# Reshaping a minibinder for a Streptomyces anti-sigma factor antagonist

The starting design is a 76-residue helical minibinder that meets its target, a Streptomyces anti-sigma factor antagonist, with its first, third and fourth helices.

Target: MSENRTTSGPRPAPSEGGGTTVVALDGEIDMLSVDALAQRLDALTAGPRPDLVLDLRPATFIDCSGLGVLCRARNRTLARRGRLRLVAESTSFARLLRLSGLGGVFEVHRKLP

Starting design: MYEKFKEKLRKVPNKDVSADDLLDELLKDFSEEEASEIKRAYDKHKSIGKEIAKDRGPRGLIIAAIGMEALYSFLN

Folding the sequences together gives this model.
């Protein structure tokens, strides 16, 4: 994290494979707020082989509108032979998945992979 | 389709009334057809909306219940 920008220059750094994009989702993710998120995730899943991690730990609330946007991002990612992972720690998110019939659909981690 | 309703929801505070009553109040300014469509979506999902949004008051329940329609269309 600390070397994101100004550390280029003449010092060669080892490059590692893996264009993983991490997006933190904060605040309330519901039908009033999902449009901006959907546009952002569409952009991040437009290229080939997207590798995306959605970190839900800063979110204060998410409902089925939010899940729909996540499902769209997952389907777009898989269509482009990429990978979508979620980071979530809350029991409320696990409950949302069960209530919505989506248990086992997402690859869910408790910490950034 | 839902833009006028969403704008109204953004502005309304939680009130000490039932979600059913709050929704009826919000729909006063809608045509009979629009109000019926929104009410049908809410009625279809209000039980699961109550579970998802139990700590968020009547406004949150309405939002969660109606938001379920987006997920249903995606699953089918």

Binder K6, L9, R10 and I63 gather around target L32, while binder I52 and R56 flank target F61. The fourth helix runs along the target helix carrying C64, L67 and R72. Every structure and effect here is predicted, and binding was never measured. Each design alters the working design, the best so far, and is compared with it. Changes always refer to binder residues.

## I52L/L75Y

Where is I52L/L75Y predicted to rank against the working design? Below it. In the third helix, I52 touches target F61, D63 and L96, whereas leucine keeps only L96. In the fourth, tyrosine turns a glancing contact with target L102 into a firmer one. The lost contacts may outweigh that gain, but neither change is tested alone.

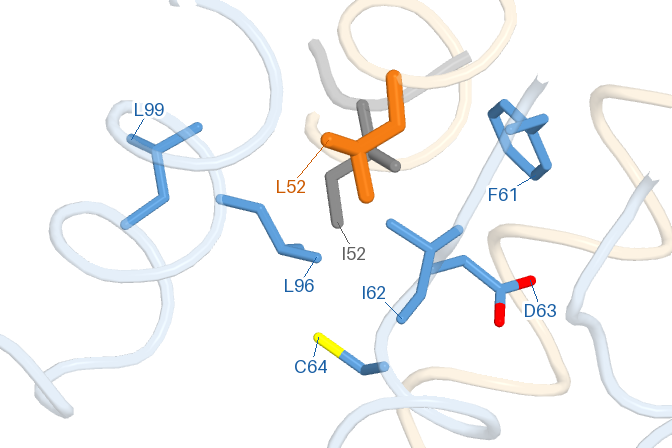
I52L near target F61, D63 and L96, with the old side chain gray, the new one orange and target residues blue. Dashes in these pictures mark polar contacts in a single prediction; the text goes by what most predictions agree on, which may be fewer bonds.

## R56Y

Does R56Y leave predicted binding unchanged? No, it falls sharply. R56, in a loop, forms a salt bridge with target E28 and lies against F61. With tyrosine, the binder has no reliable placement. An aromatic ring might suit F61, but it offers E28 no positive charge.

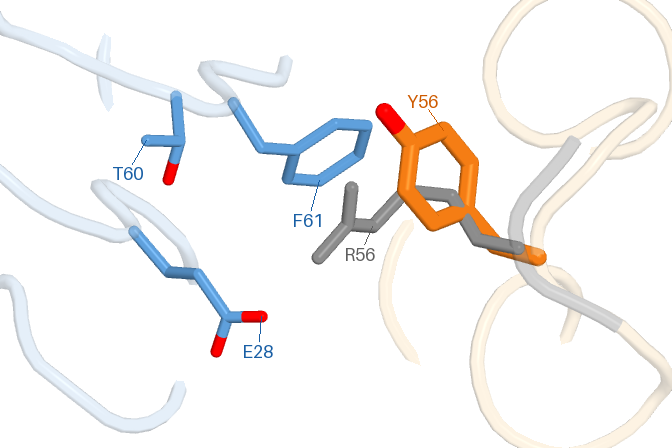
R56Y beside target E28, T60 and F61.

## R56M

Is R56M expected to help, hinder or do neither? It hinders badly, again leaving the placement uncertain. Methionine is long and flexible like arginine but uncharged, which suggests that the bridge to target E28 matters more than reach alone.

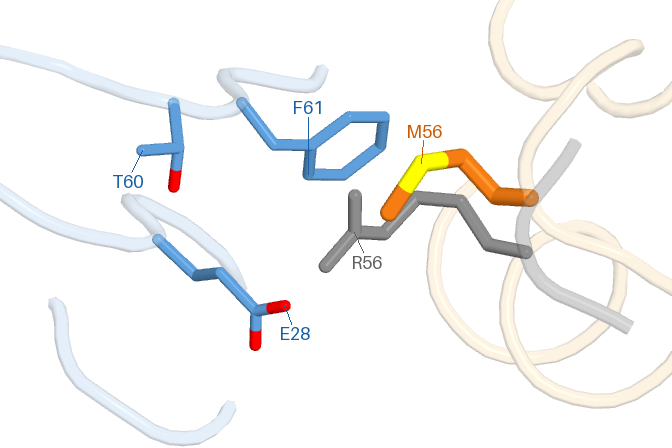
R56M beside target E28, T60 and F61.

## F5M

How does F5M compare in predicted binding? It ranks lower. Neither side chain at this first-helix position holds a lasting contact with the target, so the interface offers no explanation. The ring may support the binder's own fold.

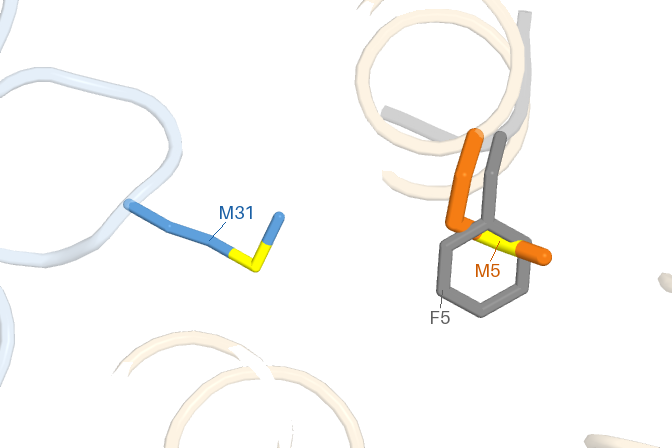
F5M with target M31.

## Y2F

Does computed binding stay the same with Y2F? No, it rises. The change removes a hydroxyl near the binder's N-terminus, but neither residue touches the target consistently, so contacts do not account for the gain. Y2F joins the working design.

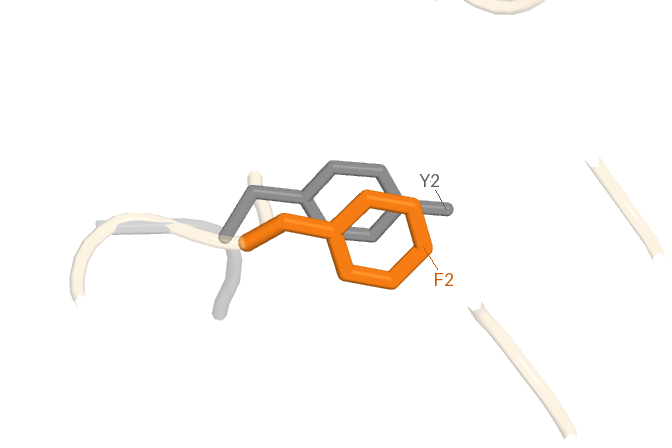
Y2F, with no target residue close enough to draw.

## A70I

What is the predicted verdict on A70I? A hindrance. This fourth-helix alanine touches target S65. Isoleucine keeps that contact and reaches target M31, while binder L71 picks up target G68. The added contacts do not explain the decline, though the branched side chain may fit awkwardly among its present neighbors.

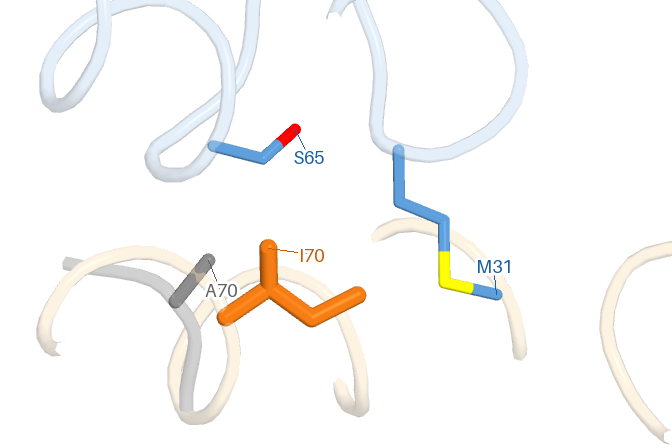
A70I beside target M31 and S65.

## R10H

Where does R10H stand in the predictions? Below the working design. From the first helix, R10 lies along target L32 and hydrogen-bonds to its backbone. Histidine, probably too short, loses the bond and only grazes L32. Binder L75 gains a contact with target L102, apparently too little to compensate.

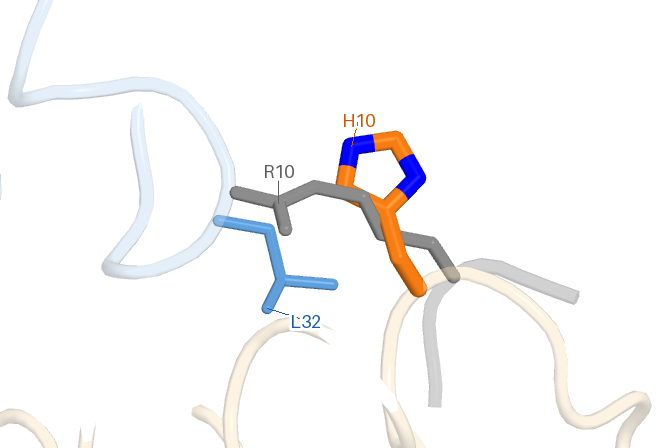
R10H beside target L32.

## L9I

Is modelled binding unaffected by L9I? No, it drops. Both first-helix side chains touch target L32, so no lost contact explains this. Isoleucine branches closer to the backbone, which may suit the helix or the local fit less well.

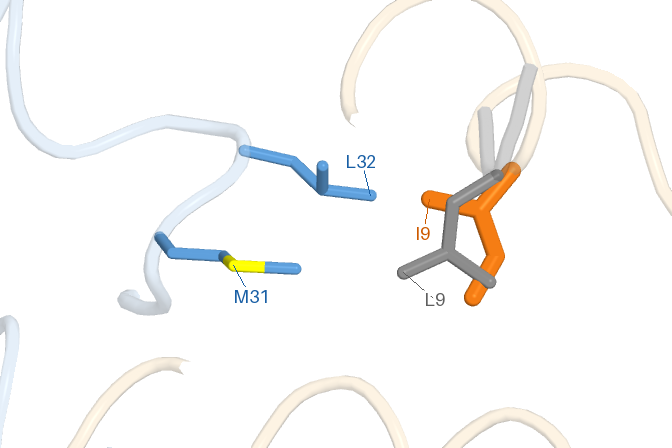
L9I near target M31 and L32.

## I52R

Should we expect I52R to help or hinder? To hinder greatly. Isoleucine's contacts with target F61, D63 and L96 give way to an unresolved binding arrangement. Although D63 is acidic, the surroundings are largely hydrophobic and probably accommodate a long, charged side chain poorly.

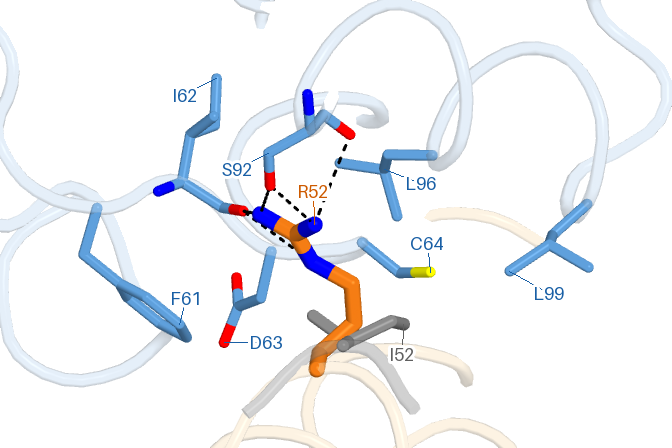
I52R among target F61, D63, L96 and L99.

## R10Q/I52F

How is R10Q/I52F predicted to rank? Far below the working design, with no dependable placement on the target. Glutamine may miss arginine's hydrogen bond to the backbone of target L32, and phenylalanine may crowd the space between target F61 and L96. Either or both could be responsible.

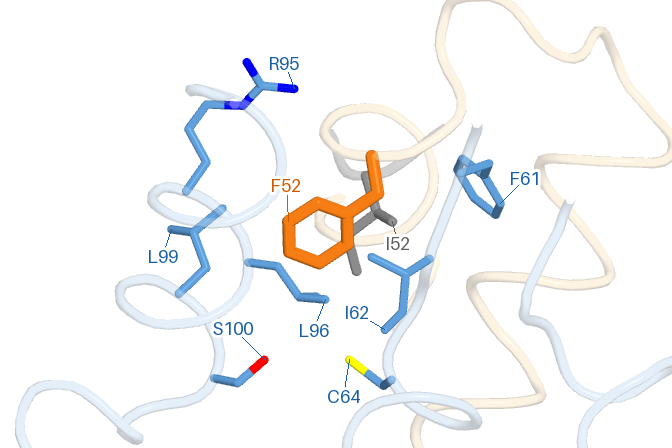
I52F among target F61, L96 and L99.

## L9D

Does L9D leave expected binding as it is? No, it falls steeply, and the binder's position becomes uncertain. Aspartate puts a charge where leucine meets the hydrophobic target L32. Together with L9I, this suggests that both nonpolar character and shape matter here.

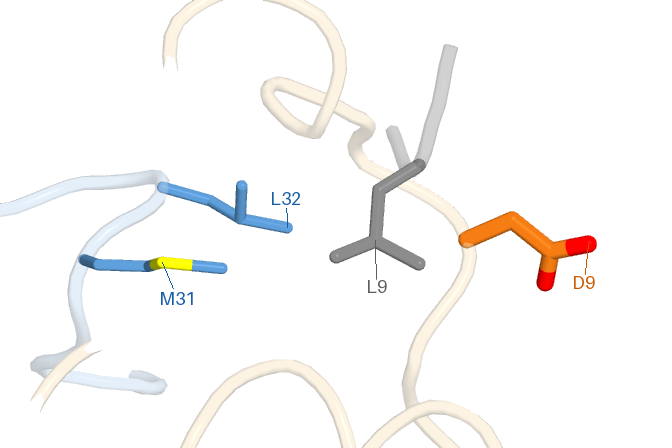
L9D, laid onto the earlier design's pose, near target M31 and L32.

## L71F

Is L71F a predicted help, a hindrance or neither? A large help. In the fourth helix, leucine touches target C64 and L67. Phenylalanine keeps both and adds G68 and L102, while binder F74 gains target A38. Glycine has no side chain, so G68 plausibly leaves a hollow that the broad ring fills. L71F is carried forward.

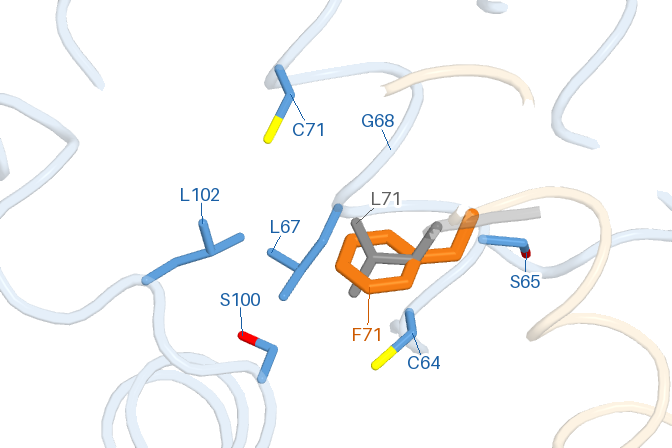
L71F among target C64, L67, G68 and L102.

## R59Q

Where do the predictions place R59Q? Far below the working design. R59, in the fourth helix, only brushes target L32, and glutamine makes no persistent contact. So small a loss hardly explains the result. The positive charge may matter to the binder's structure or to its attraction to acidic target residues.

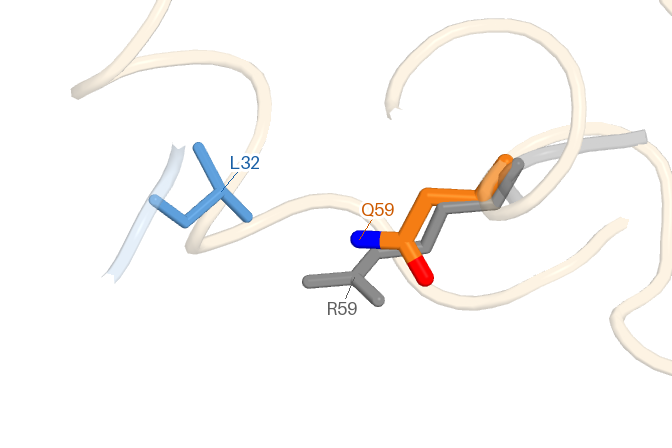
R59Q near target L32.

## I66L/A70I

Is predicted binding the same with I66L/A70I? No, it improves. Leucine retains isoleucine's contact with target M31, and I70 reaches both M31 and S65, which alanine now only grazes. Binder F2 also meets M31, enclosing it further in hydrophobic side chains.

A70I was unfavorable earlier, so its effect may depend on L66, on the F71 adopted since, or on both. Alternatively, I66L may supply the gain, but it is not tested alone. Both changes enter the working design.

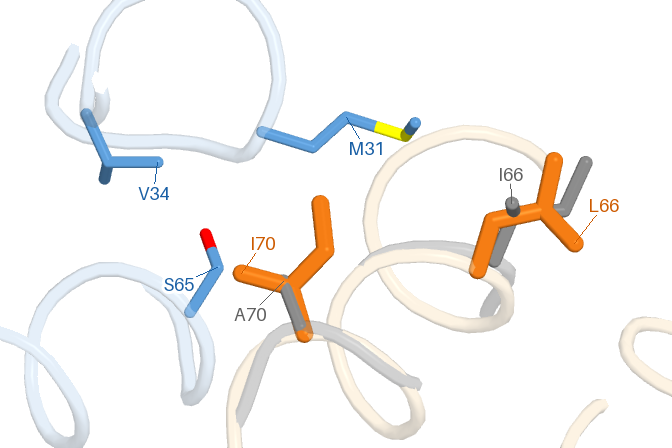
I66L and A70I near target M31, V34 and S65.

## A53P/L66K

What does the prediction make of A53P/L66K? A severe hindrance, with no trustworthy placement. Lysine brings charge to L66's hydrophobic contact with target M31. Proline may distort the loop where A53 lightly touches target F61. Their separate effects are unknown.

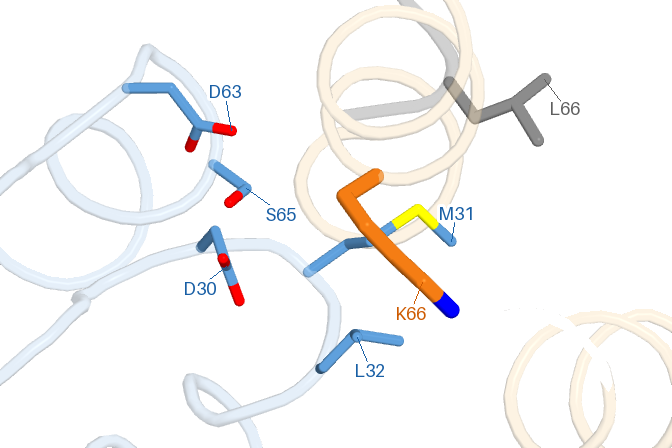
L66K, laid onto the earlier design's pose, near target D30, M31 and L32.

## E51Y/A64K

How does E51Y/A64K rank in modelled binding? Much lower, and the complex is poorly defined. Third-helix E51 makes a salt bridge and a backbone hydrogen bond with target R95, and tyrosine cannot keep the bridge. Fourth-helix A64 sits at the edge of target D63, where lysine offers a complementary charge but may lack room. Neither change can be singled out.

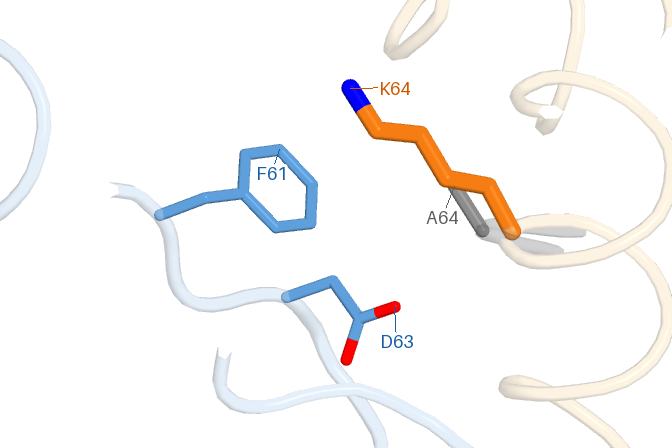
A64K beside target F61 and D63.

## R56E/F74T

Does R56E/F74T leave computed binding intact? No, it drops sharply. Glutamate still touches target F61 but loses the bridge to E28, whose charge it now shares. Threonine gives up the ring's contacts with target G68, V69 and R72.

Elsewhere, binder I48 gains target L99 and binder A53 gains target F61, while binder F2 loses target M31 and binder L75 loses target C71. The result fits the other changes at position 56, though F74T may contribute too.

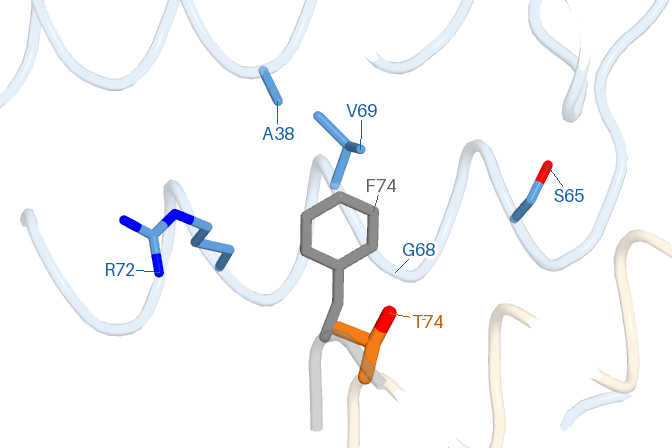
F74T near target G68, V69 and R72.

## A64L

Is A64L predicted to be a help or a hindrance? A major hindrance. Leucine makes fuller contact with target D63 than alanine does, but three interactions disappear: binder F2 with target M31, binder I52 with target F61, and binder E51's backbone hydrogen bond with target R95. Extra bulk probably pushes the partners out of alignment, as it may with A64K.

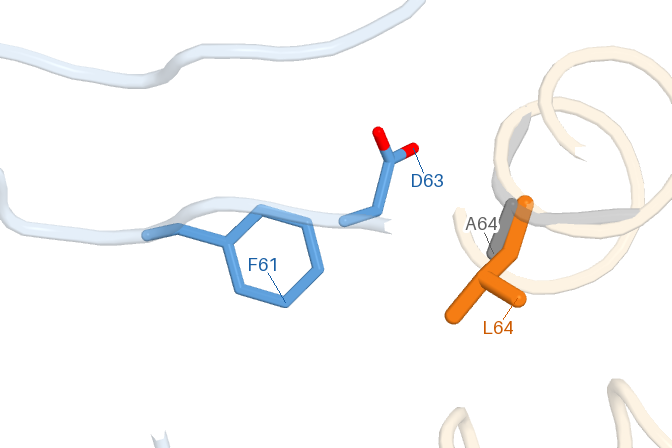
A64L beside target F61 and D63.

## What this target wants from a binder

The best design carries Y2F/I66L/A70I/L71F. It is predicted to bind far better than the start, with a confidently modelled interface.

Final design: MFEKFKEKLRKVPNKDVSADDLLDELLKDFSEEEASEIKRAYDKHKSIGKEIAKDRGPRGLIIAALGMEIFYSFLN

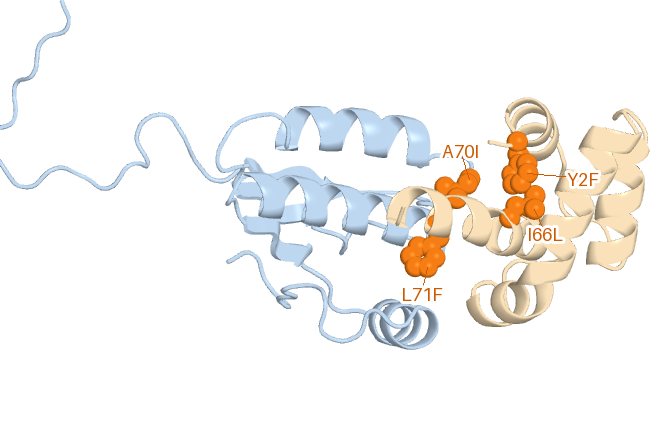
The final complex, with the target pale blue, the binder pale orange and side chains that differ from the start as orange spheres.

The predictions favor a hydrophobic surround for target M31 and L32, supplied by binder F2, L9, I63, L66 and I70, with L66 and I70 favored as a pair. They also favor phenylalanine at binder position 71, spanning target C64, L67, G68 and L102, the largest single gain. Binder F74 extends that surface, and isoleucine remains the preferred fit at binder position 52, between target F61 and L96.

Around these contacts, the predictions favor keeping binder R56 for target E28 and binder R10 for the backbone of target L32. The salt bridges from binder E51 to target R95 and from binder K6 to target D35 also persist, though neither is tested alone. Binder F5 and R59 appear worth keeping despite little direct contact.

The changes to avoid, by these predictions, are charge at binder positions 9 and 52, and possibly 66, loss of the positive charge at 56, and bulk at 64, where alanine seems to leave room for the rest of the interface to seat.